The target is small ubiquitin-related modifier (SUMO), a protein that cells attach to other proteins to regulate them. The site spans a strand, a neighboring helix and nearby loops.

Target sequence: MSLSDFHSYKMEMGIHFKVKMTTPLKKLKKSYCQRQGVPVNSLRFLFEGQRIADNHTPEELGMEEEDVIEVYQEQIGGHSTV

The binder is an antibody Fv, starting from: VH: QVQLQESGPGLVKPSETLSLTCTVSGFSVSKSSMHWVRQAPGKGLEWLGVILNPDIEAYNTPFTSRLTISVDTSKNQFSLKLSSVTAADTAVYYCAREIDKTLAHWGQGTLVTVSS VL: EIVLTQSPDFQSVTPKEKVTITCRASQSIGNGLHWYQQKPDQSPKLLIKHASELQSGIPSRFSGSGSGTDFTLTINSLEAEDAATYYCQQSPLLLLTFGQGTKLEIK

In silico complex, binder last:
Amino acid sequence: MSLSDFHSYKMEMGIHFKVKMTTPLKKLKKSYCQRQGVPVNSLRFLFEGQRIADNHTPEELGMEEEDVIEVYQEQIGGHSTV
Amino acid sequence: QVQLQESGPGLVKPSETLSLTCTVSGFSVSKSSMHWVRQAPGKGLEWLGVILNPDIEAYNTPFTSRLTISVDTSKNQFSLKLSSVTAADTAVYYCAREIDKTLAHWGQGTLVTVSS
Amino acid sequence: EIVLTQSPDFQSVTPKEKVTITCRASQSIGNGLHWYQQKPDQSPKLLIKHASELQSGIPSRFSGSGSGTDFTLTINSLEAEDAATYYCQQSPLLLLTFGQGTKLEIK
Repeated sequence: MSLSDFHSYKMEMGIHFKVKMTTPLKKLKKSYCQRQGVPVNSLRFLFEGQRIADNHTPEELGMEEEDVIEVYQEQIGGHSTV
Repeated sequence: QVQLQESGPGLVKPSETLSLTCTVSGFSVSKSSMHWVRQAPGKGLEWLGVILNPDIEAYNTPFTSRLTISVDTSKNQFSLKLSSVTAADTAVYYCAREIDKTLAHWGQGTLVTVSS
Repeated sequence: EIVLTQSPDFQSVTPKEKVTITCRASQSIGNGLHWYQQKPDQSPKLLIKHASELQSGIPSRFSGSGSGTDFTLTINSLEAEDAATYYCQQSPLLLLTFGQGTKLEIK
């Protein structure tokens, strides 16, 4: 089983995250939110403009080395989305 | 009692791989965010990377292609491998435990010299 | 990347005097600024967290203040054992960065 790299360019420059291609991205989302001190449902994570579901893996999304995950806050007036 | 202790070879030849182990007691390495930080002689502190948990690692971008950090939960150990070293990698290497976004516990550090 | 610039780089100080060290961040970091002390041949030691919270076991002569971009470490009555290099560190970003250090020596 190999490790692969990709970045979250919009949220934090200068960092590469290494995540296995088979790891559910819920773990990355949860770890990032916990480190930032915010609820996991307060941020939305996008790959190529599409919201990343908790059970998606980099392999299932077709992610490659150096791909970018974009991170945004959920908007006012909305309920938390998963 | 919390303790962190770095170990590994003190001398590494250029182009080879630097390999270090941090042995931890008093807490579980798998339940902590563990960091590697280095300090070249007479210089400041340079952050290398972190394991946030056993599945998620983050690296300072310049080191991403050469640096691998890992955890061995059964031995309560946190490790570093830095490939293709040069004299610029000569430094004291520290492992450190994060608490509340600070590096609250540090090992004593180990000097690694890269020399022919 | 958040750059932390400390001032001064070096200061020769007299025991019992008040000493002030500053750290300036290149962008606002709220209270996410922490201070470490490093004595010669030792590892860094956490002194102040979240700009102003004294770490357990640290003498009360140390204090921190500031928010946003400008932060200060104060030693209110310097003791001889306080001769060391002091570093600031920011935490809002996962990319940890440190100031360049401020070295205090005893006159």

None of these binders has been made or tested, so every structure and binding effect is a prediction. Binder residues are marked HC (heavy chain) or LC (light chain) and numbered sequentially along each chain; unmarked residues belong to the target. Each trial modifies the parent sequence, the best design so far.

Q: HC Ile56 rests against Val19 and Leu28, while LC Leu95 contacts Glu12, Gly14 and Ile15. What happens with phenylalanine in place of each?

A: The variant ranks far worse, with no reliable binding pose. The rings may be too bulky, though neither can be blamed alone.

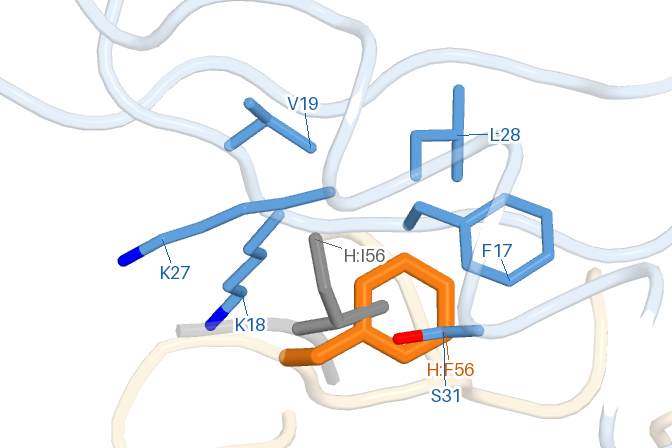
Phenylalanine in place of HC Ile56 near Val19 and Leu28, with the old side chain gray, the new one orange and target residues blue. Here and below, any dashes link polar atoms that lie close in one sampled model; the text follows the consensus of the predictions, so the two can differ.

Q: LC Leu93 touches Glu12; LC Leu94 touches Phe17 and Arg35 and makes a backbone hydrogen bond to Glu12. What about phenylalanine in place of LC Leu93 and valine in place of LC Leu94?

A: The calculation disfavors them. The phenylalanine only grazes Arg35 and Gln36, while the valine adds Ile15 but drops the Glu12 bond. HC Thr61 loses bonds to Gly14 and Ile15, suggesting a loosened grip there.

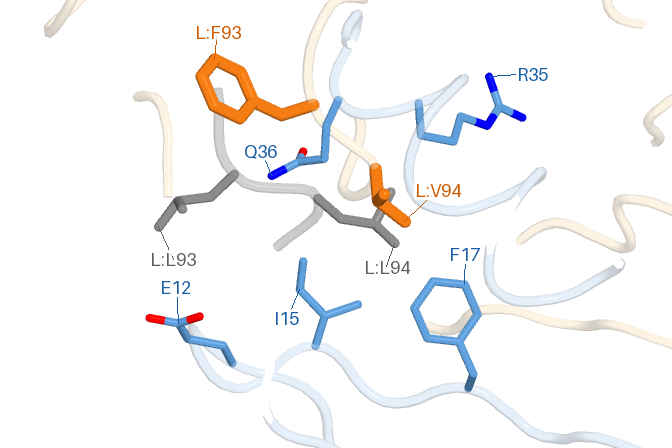
Phenylalanine in place of LC Leu93 and valine in place of LC Leu94, near Glu12, Phe17 and Arg35.

Q: HC Leu52 brushes Phe17 and Ser31; HC Lys101 lies against Arg35 and Gln36, bonding to the Arg35 backbone. How do valine in place of HC Leu52 and tryptophan in place of HC Lys101 fare?

A: By the model, binding is far less likely. No dependable pose emerges, so contacts cannot explain why.

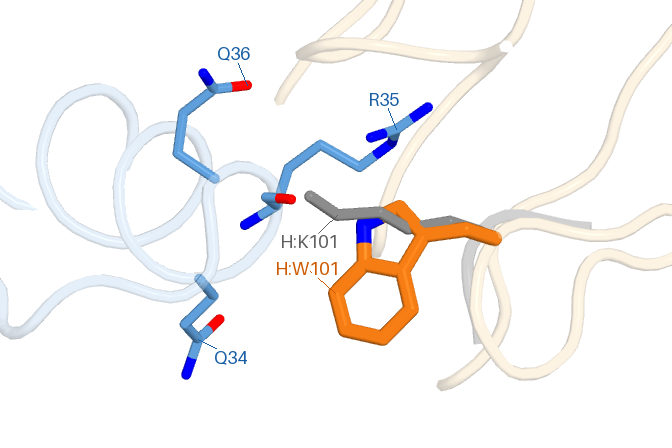
Tryptophan in place of HC Lys101, laid onto the parent's pose beside Gln34, Arg35 and Gln36.

Q: HC Tyr59 pairs backbones with His16 and touches Lys18. What follows from leucine in place of HC Tyr59, glutamate in place of HC Lys101 beside Arg35, and phenylalanine in place of LC Leu95 beside Glu12, Gly14 and Ile15?

A: The combination ranks worse. The leucine preserves the tyrosine's contacts, but the phenylalanine keeps only Ile15. The glutamate finds no lasting partner, although its charge complements Arg35. These losses may explain the decline.

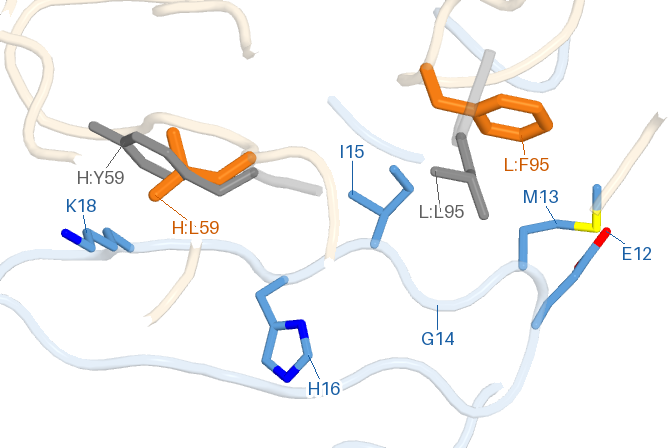
Leucine in place of HC Tyr59 and phenylalanine in place of LC Leu95, near Ile15, His16 and Lys18.

Q: HC Asp55 forms a salt bridge with Lys27, and the LC Ser91 backbone bonds to Arg35. What about glutamate in place of HC Asp55 and phenylalanine in place of LC Ser91?

A: They are predicted to diminish binding sharply. The pose becomes uncertain, so crowding by the new ring is only a guess.

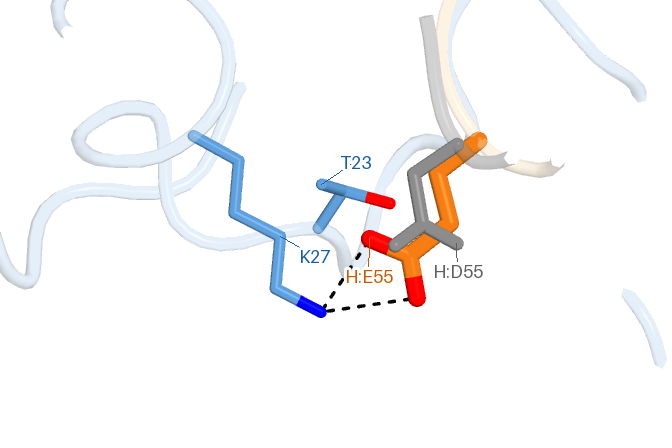
Glutamate in place of HC Asp55, near Thr23 and Lys27.

Q: HC Glu57 pairs backbones with Lys18. What comes of leucine in place of HC Glu57, plus glycine in place of HC Asp55, the partner of Lys27?

A: The ranking is about level, and the parent sequence stays. Leucine adds packing against Phe6 and Lys18, while glycine gives up the salt bridge. Gain and loss may cancel.

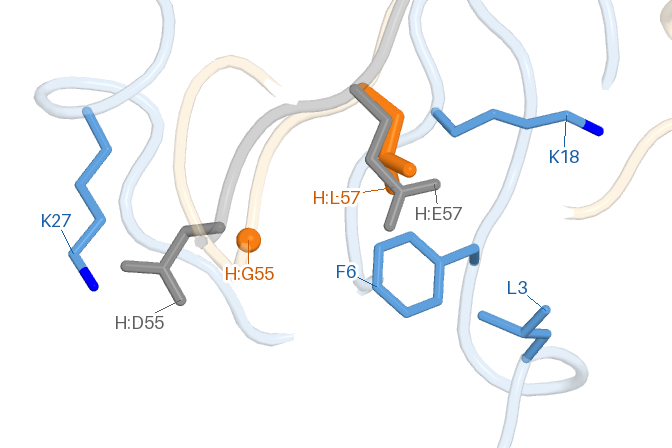
Leucine in place of HC Glu57 and glycine in place of HC Asp55, near Phe6, Lys18 and Lys27.

Q: HC Leu52 skims Phe17 and Ser31, and LC Leu93 leans on Glu12. How do asparagine in place of HC Leu52 and lysine in place of LC Leu93 fare?

A: They are disfavored by the calculation. Lysine touches Glu12 without forming a salt bridge, asparagine only brushes Ser31, and HC Asn53 loses its bond to Ser31. The new polar groups seem to gain little in return.

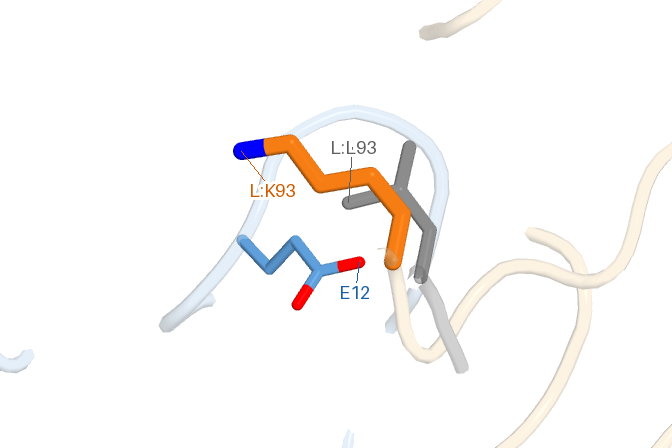
Lysine in place of LC Leu93, beside Glu12.

Q: How about valine in place of HC Ile56, which touches Val19 and Leu28, and leucine in place of HC Tyr59, which contacts His16 and Lys18?

A: This pair ranks better and becomes the parent sequence. Valine sits against Leu28 and Ser31, and leucine retains the strand contacts. HC Glu57 gains packing on Lys18, as does LC Leu94 on Ile15. Perhaps the smaller side chains together let the loops settle closer.

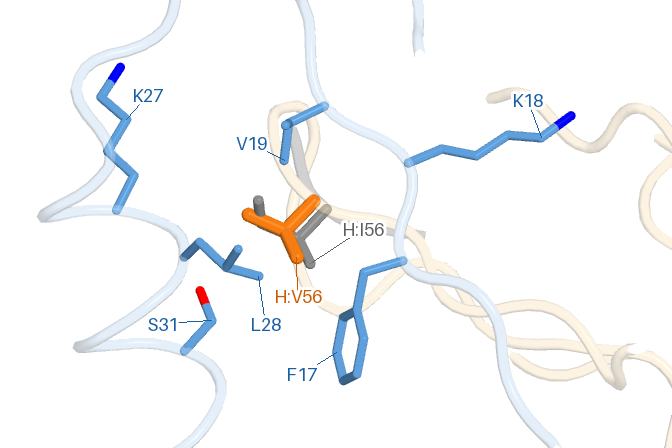
Valine in place of HC Ile56, near Val19, Leu28 and Ser31.

Q: HC Leu59 now contacts His16 and Lys18, and the LC Pro92 backbone bonds to Gln36. What happens with tyrosine in place of HC Leu59 and aspartate in place of LC Pro92?

A: The variant is far less likely to bind, by the model. Tyrosine makes the same contacts as leucine, but aspartate hardly reaches Gln36, and HC Trp47 slips off Ile15. Losing the rigid proline may unsettle the loop, though its effect is not isolated.

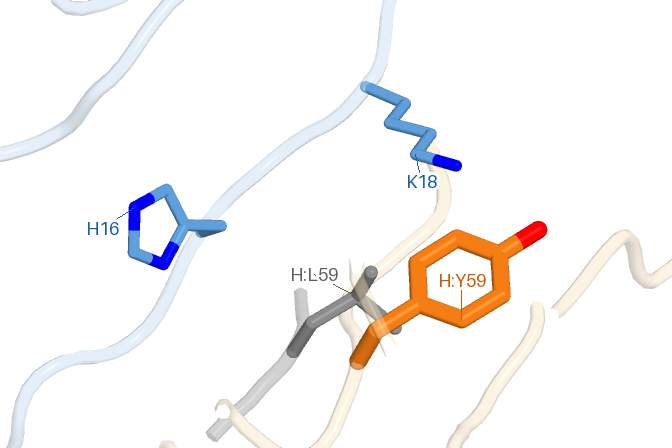
Tyrosine in place of HC Leu59, beside His16 and Lys18.

Q: HC Val56 touches Leu28 and Ser31, while HC Glu57 lies along Lys18. What follows from methionine in place of HC Val56 and tyrosine in place of HC Glu57?

A: Predicted binding is essentially unchanged, and neither mutation is kept. Methionine reaches Phe17, Val19 and Leu28, and tyrosine adds Phe6. The contacts do not explain why this extra packing brings no advantage.

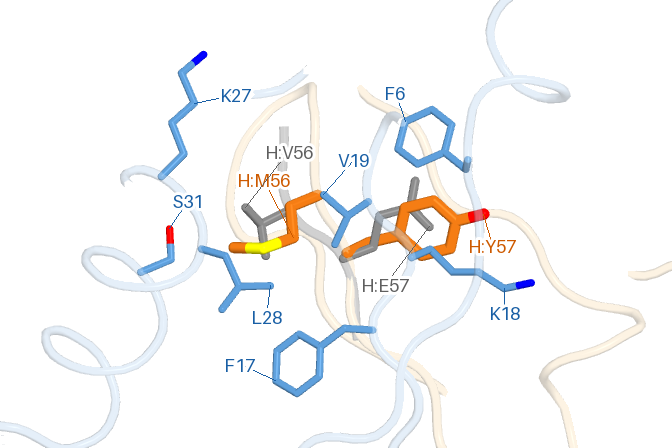
Methionine in place of HC Val56 and tyrosine in place of HC Glu57, near Phe6, Phe17, Lys18 and Leu28.

Q: HC Ser33 has no regular partner, HC Asn53 bonds to Ser31, and LC Leu95 contacts Glu12, Gly14 and Ile15. What about phenylalanine in place of HC Ser33, aspartate in place of HC Asn53 and arginine in place of LC Leu95?

A: Together they are predicted to boost binding, and all enter the parent sequence. Phenylalanine lies against Gln34 and Arg35, aspartate grazes Lys27 and Ser31, and arginine preserves the leucine's contacts. The ring's new hold on the helix plausibly helps, but the credit is shared.

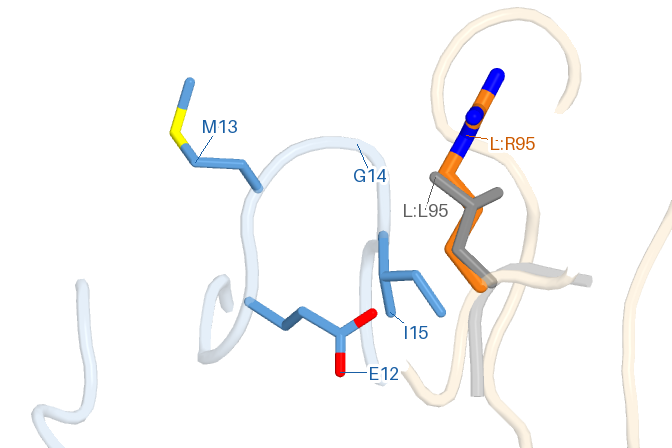
Arginine in place of LC Leu95, near Glu12, Gly14 and Ile15.

Q: HC Glu57 runs alongside Lys18, and HC Glu98 forms a salt bridge with Arg35. What comes of isoleucine in place of HC Glu57 and aspartate in place of HC Glu98?

A: The calculation favors the pair, and both carry forward. Isoleucine meets Phe6 while keeping the backbone bond to Lys18, and the shorter acid still bridges to Arg35. Adding hydrophobic contact while preserving the charge pair may account for the gain.

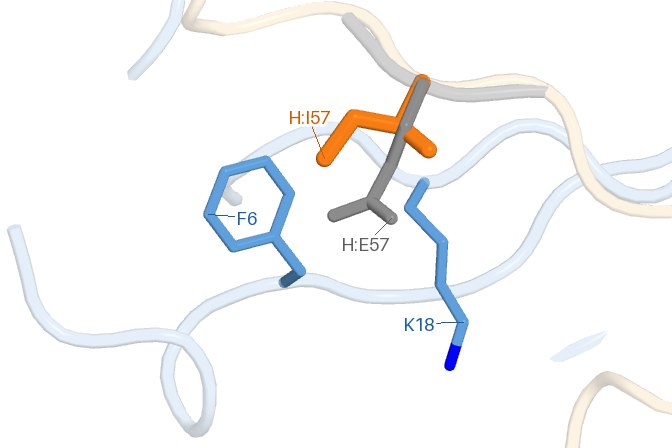
Isoleucine in place of HC Glu57, near Phe6 and Lys18.

Q: HC Phe33 covers Gln34 and Arg35, HC Leu59 contacts His16 and Lys18, and LC Leu96 brushes Arg35. How about leucine in place of HC Phe33, arginine in place of HC Leu59 and alanine in place of LC Leu96?

A: This variant ranks far worse. Leucine loses Gln34, and alanine makes no lasting contact. Arginine bonds to Ser8 but brings positive charge close to Lys18. Repulsion and thinner packing may both contribute.

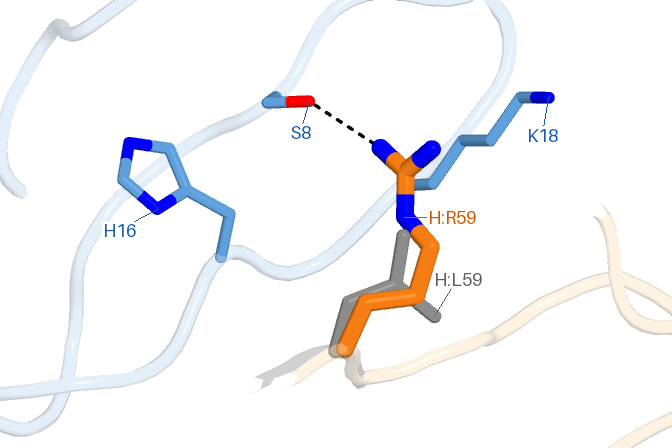
Arginine in place of HC Leu59, near Ser8, His16 and Lys18.

Q: HC Asp53 grazes Lys27 and Ser31, HC Asp55 bridges to Lys27, and LC Pro92 bonds to Gln36. What happens with leucine in place of HC Asp53, tryptophan in place of HC Asp55 and histidine in place of LC Pro92?

A: They are strongly disfavored by the calculation. Histidine keeps the Gln36 bond, but leucine only skims Ser31 and Gln34, and tryptophan finds no stable partner. Removing both acids near Lys27 is a plausible cost.

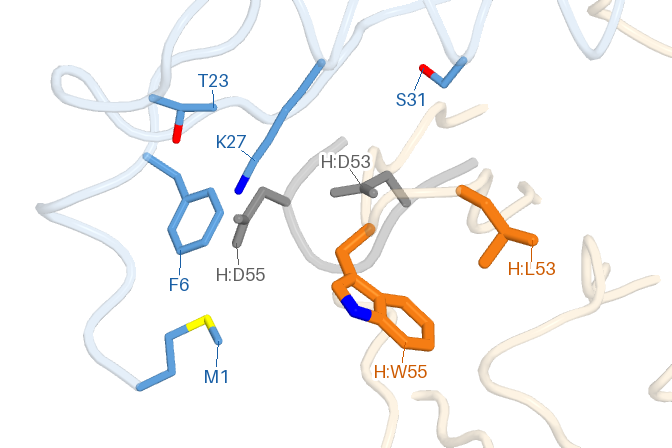
Tryptophan in place of HC Asp55 and leucine in place of HC Asp53, near Thr23, Lys27 and Ser31.

Q: HC Pro54 lightly touches Phe6; HC Lys101 rests on Arg35 and Gln36, bonding to the Gln36 backbone. How do glutamate in place of HC Pro54 and arginine in place of HC Lys101 fare?

A: The variant ranks about the same, so the parent sequence stands. Glutamate just reaches Phe6, and arginine keeps the packing but loses the bond. A new salt bridge from HC Asp53 to Lys27 may offset that loss.

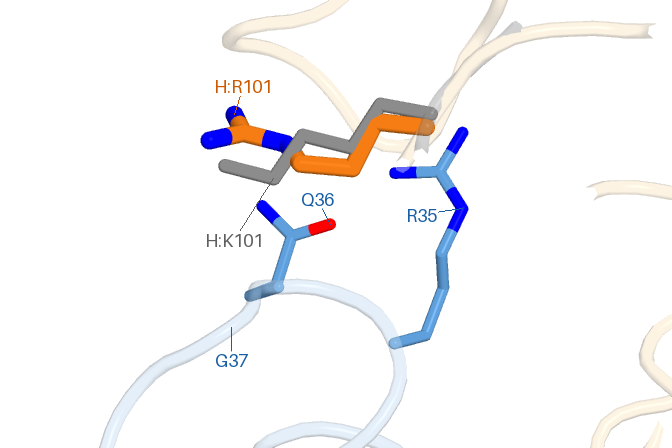
Arginine in place of HC Lys101, near Arg35, Gln36 and Gly37.

The best design comes from the twelfth trial and ranks far better than the start, with a confidently predicted interface. It carries HC Phe33, HC Asp53, HC Val56, HC Ile57, HC Leu59, HC Asp98 and LC Arg95.

Final sequence: VH: QVQLQESGPGLVKPSETLSLTCTVSGFSVSKSFMHWVRQAPGKGLEWLGVILDPDVIALNTPFTSRLTISVDTSKNQFSLKLSSVTAADTAVYYCARDIDKTLAHWGQGTLVTVSS VL: EIVLTQSPDFQSVTPKEKVTITCRASQSIGNGLHWYQQKPDQSPKLLIKHASELQSGIPSRFSGSGSGTDFTLTINSLEAEDAATYYCQQSPLLRLTFGQGTKLEIK

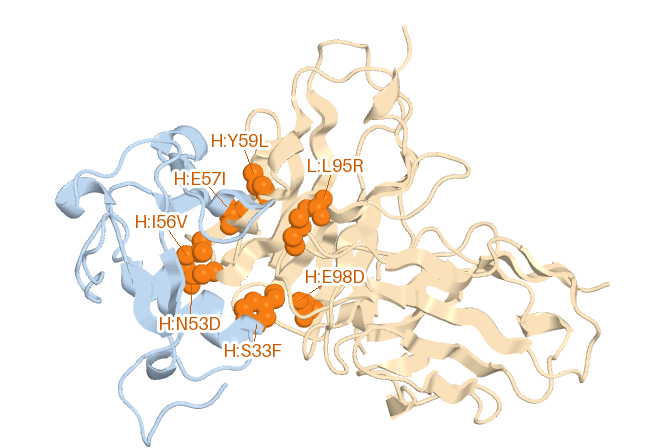
The whole final complex, with the target pale blue, the binder pale orange and side chains that differ from the start as orange spheres.

The predictions favor a binder that pairs backbones with the target's strand, joining HC positions 57, 59 and 61 to Lys18, His16 and Gly14. Modest hydrophobic side chains suit this stretch: HC Val56 against Leu28, HC Ile57 against Phe6, HC Leu59 along Lys18, and LC Leu94 against Ile15 and Phe17. On the helix, they favor acids facing positive charges, HC Asp55 at Lys27 and HC Asp98 at Arg35, with an aromatic ring at HC position 33 and a long lysine or arginine at HC position 101.

The disfavored variants suggest avoiding large rings at HC positions 55, 56 and 101 or LC positions 91, 93 and 95, positive charge beside Lys18, and replacement of LC Pro92. Each of these came alongside other mutations, so the individual warnings remain inferences.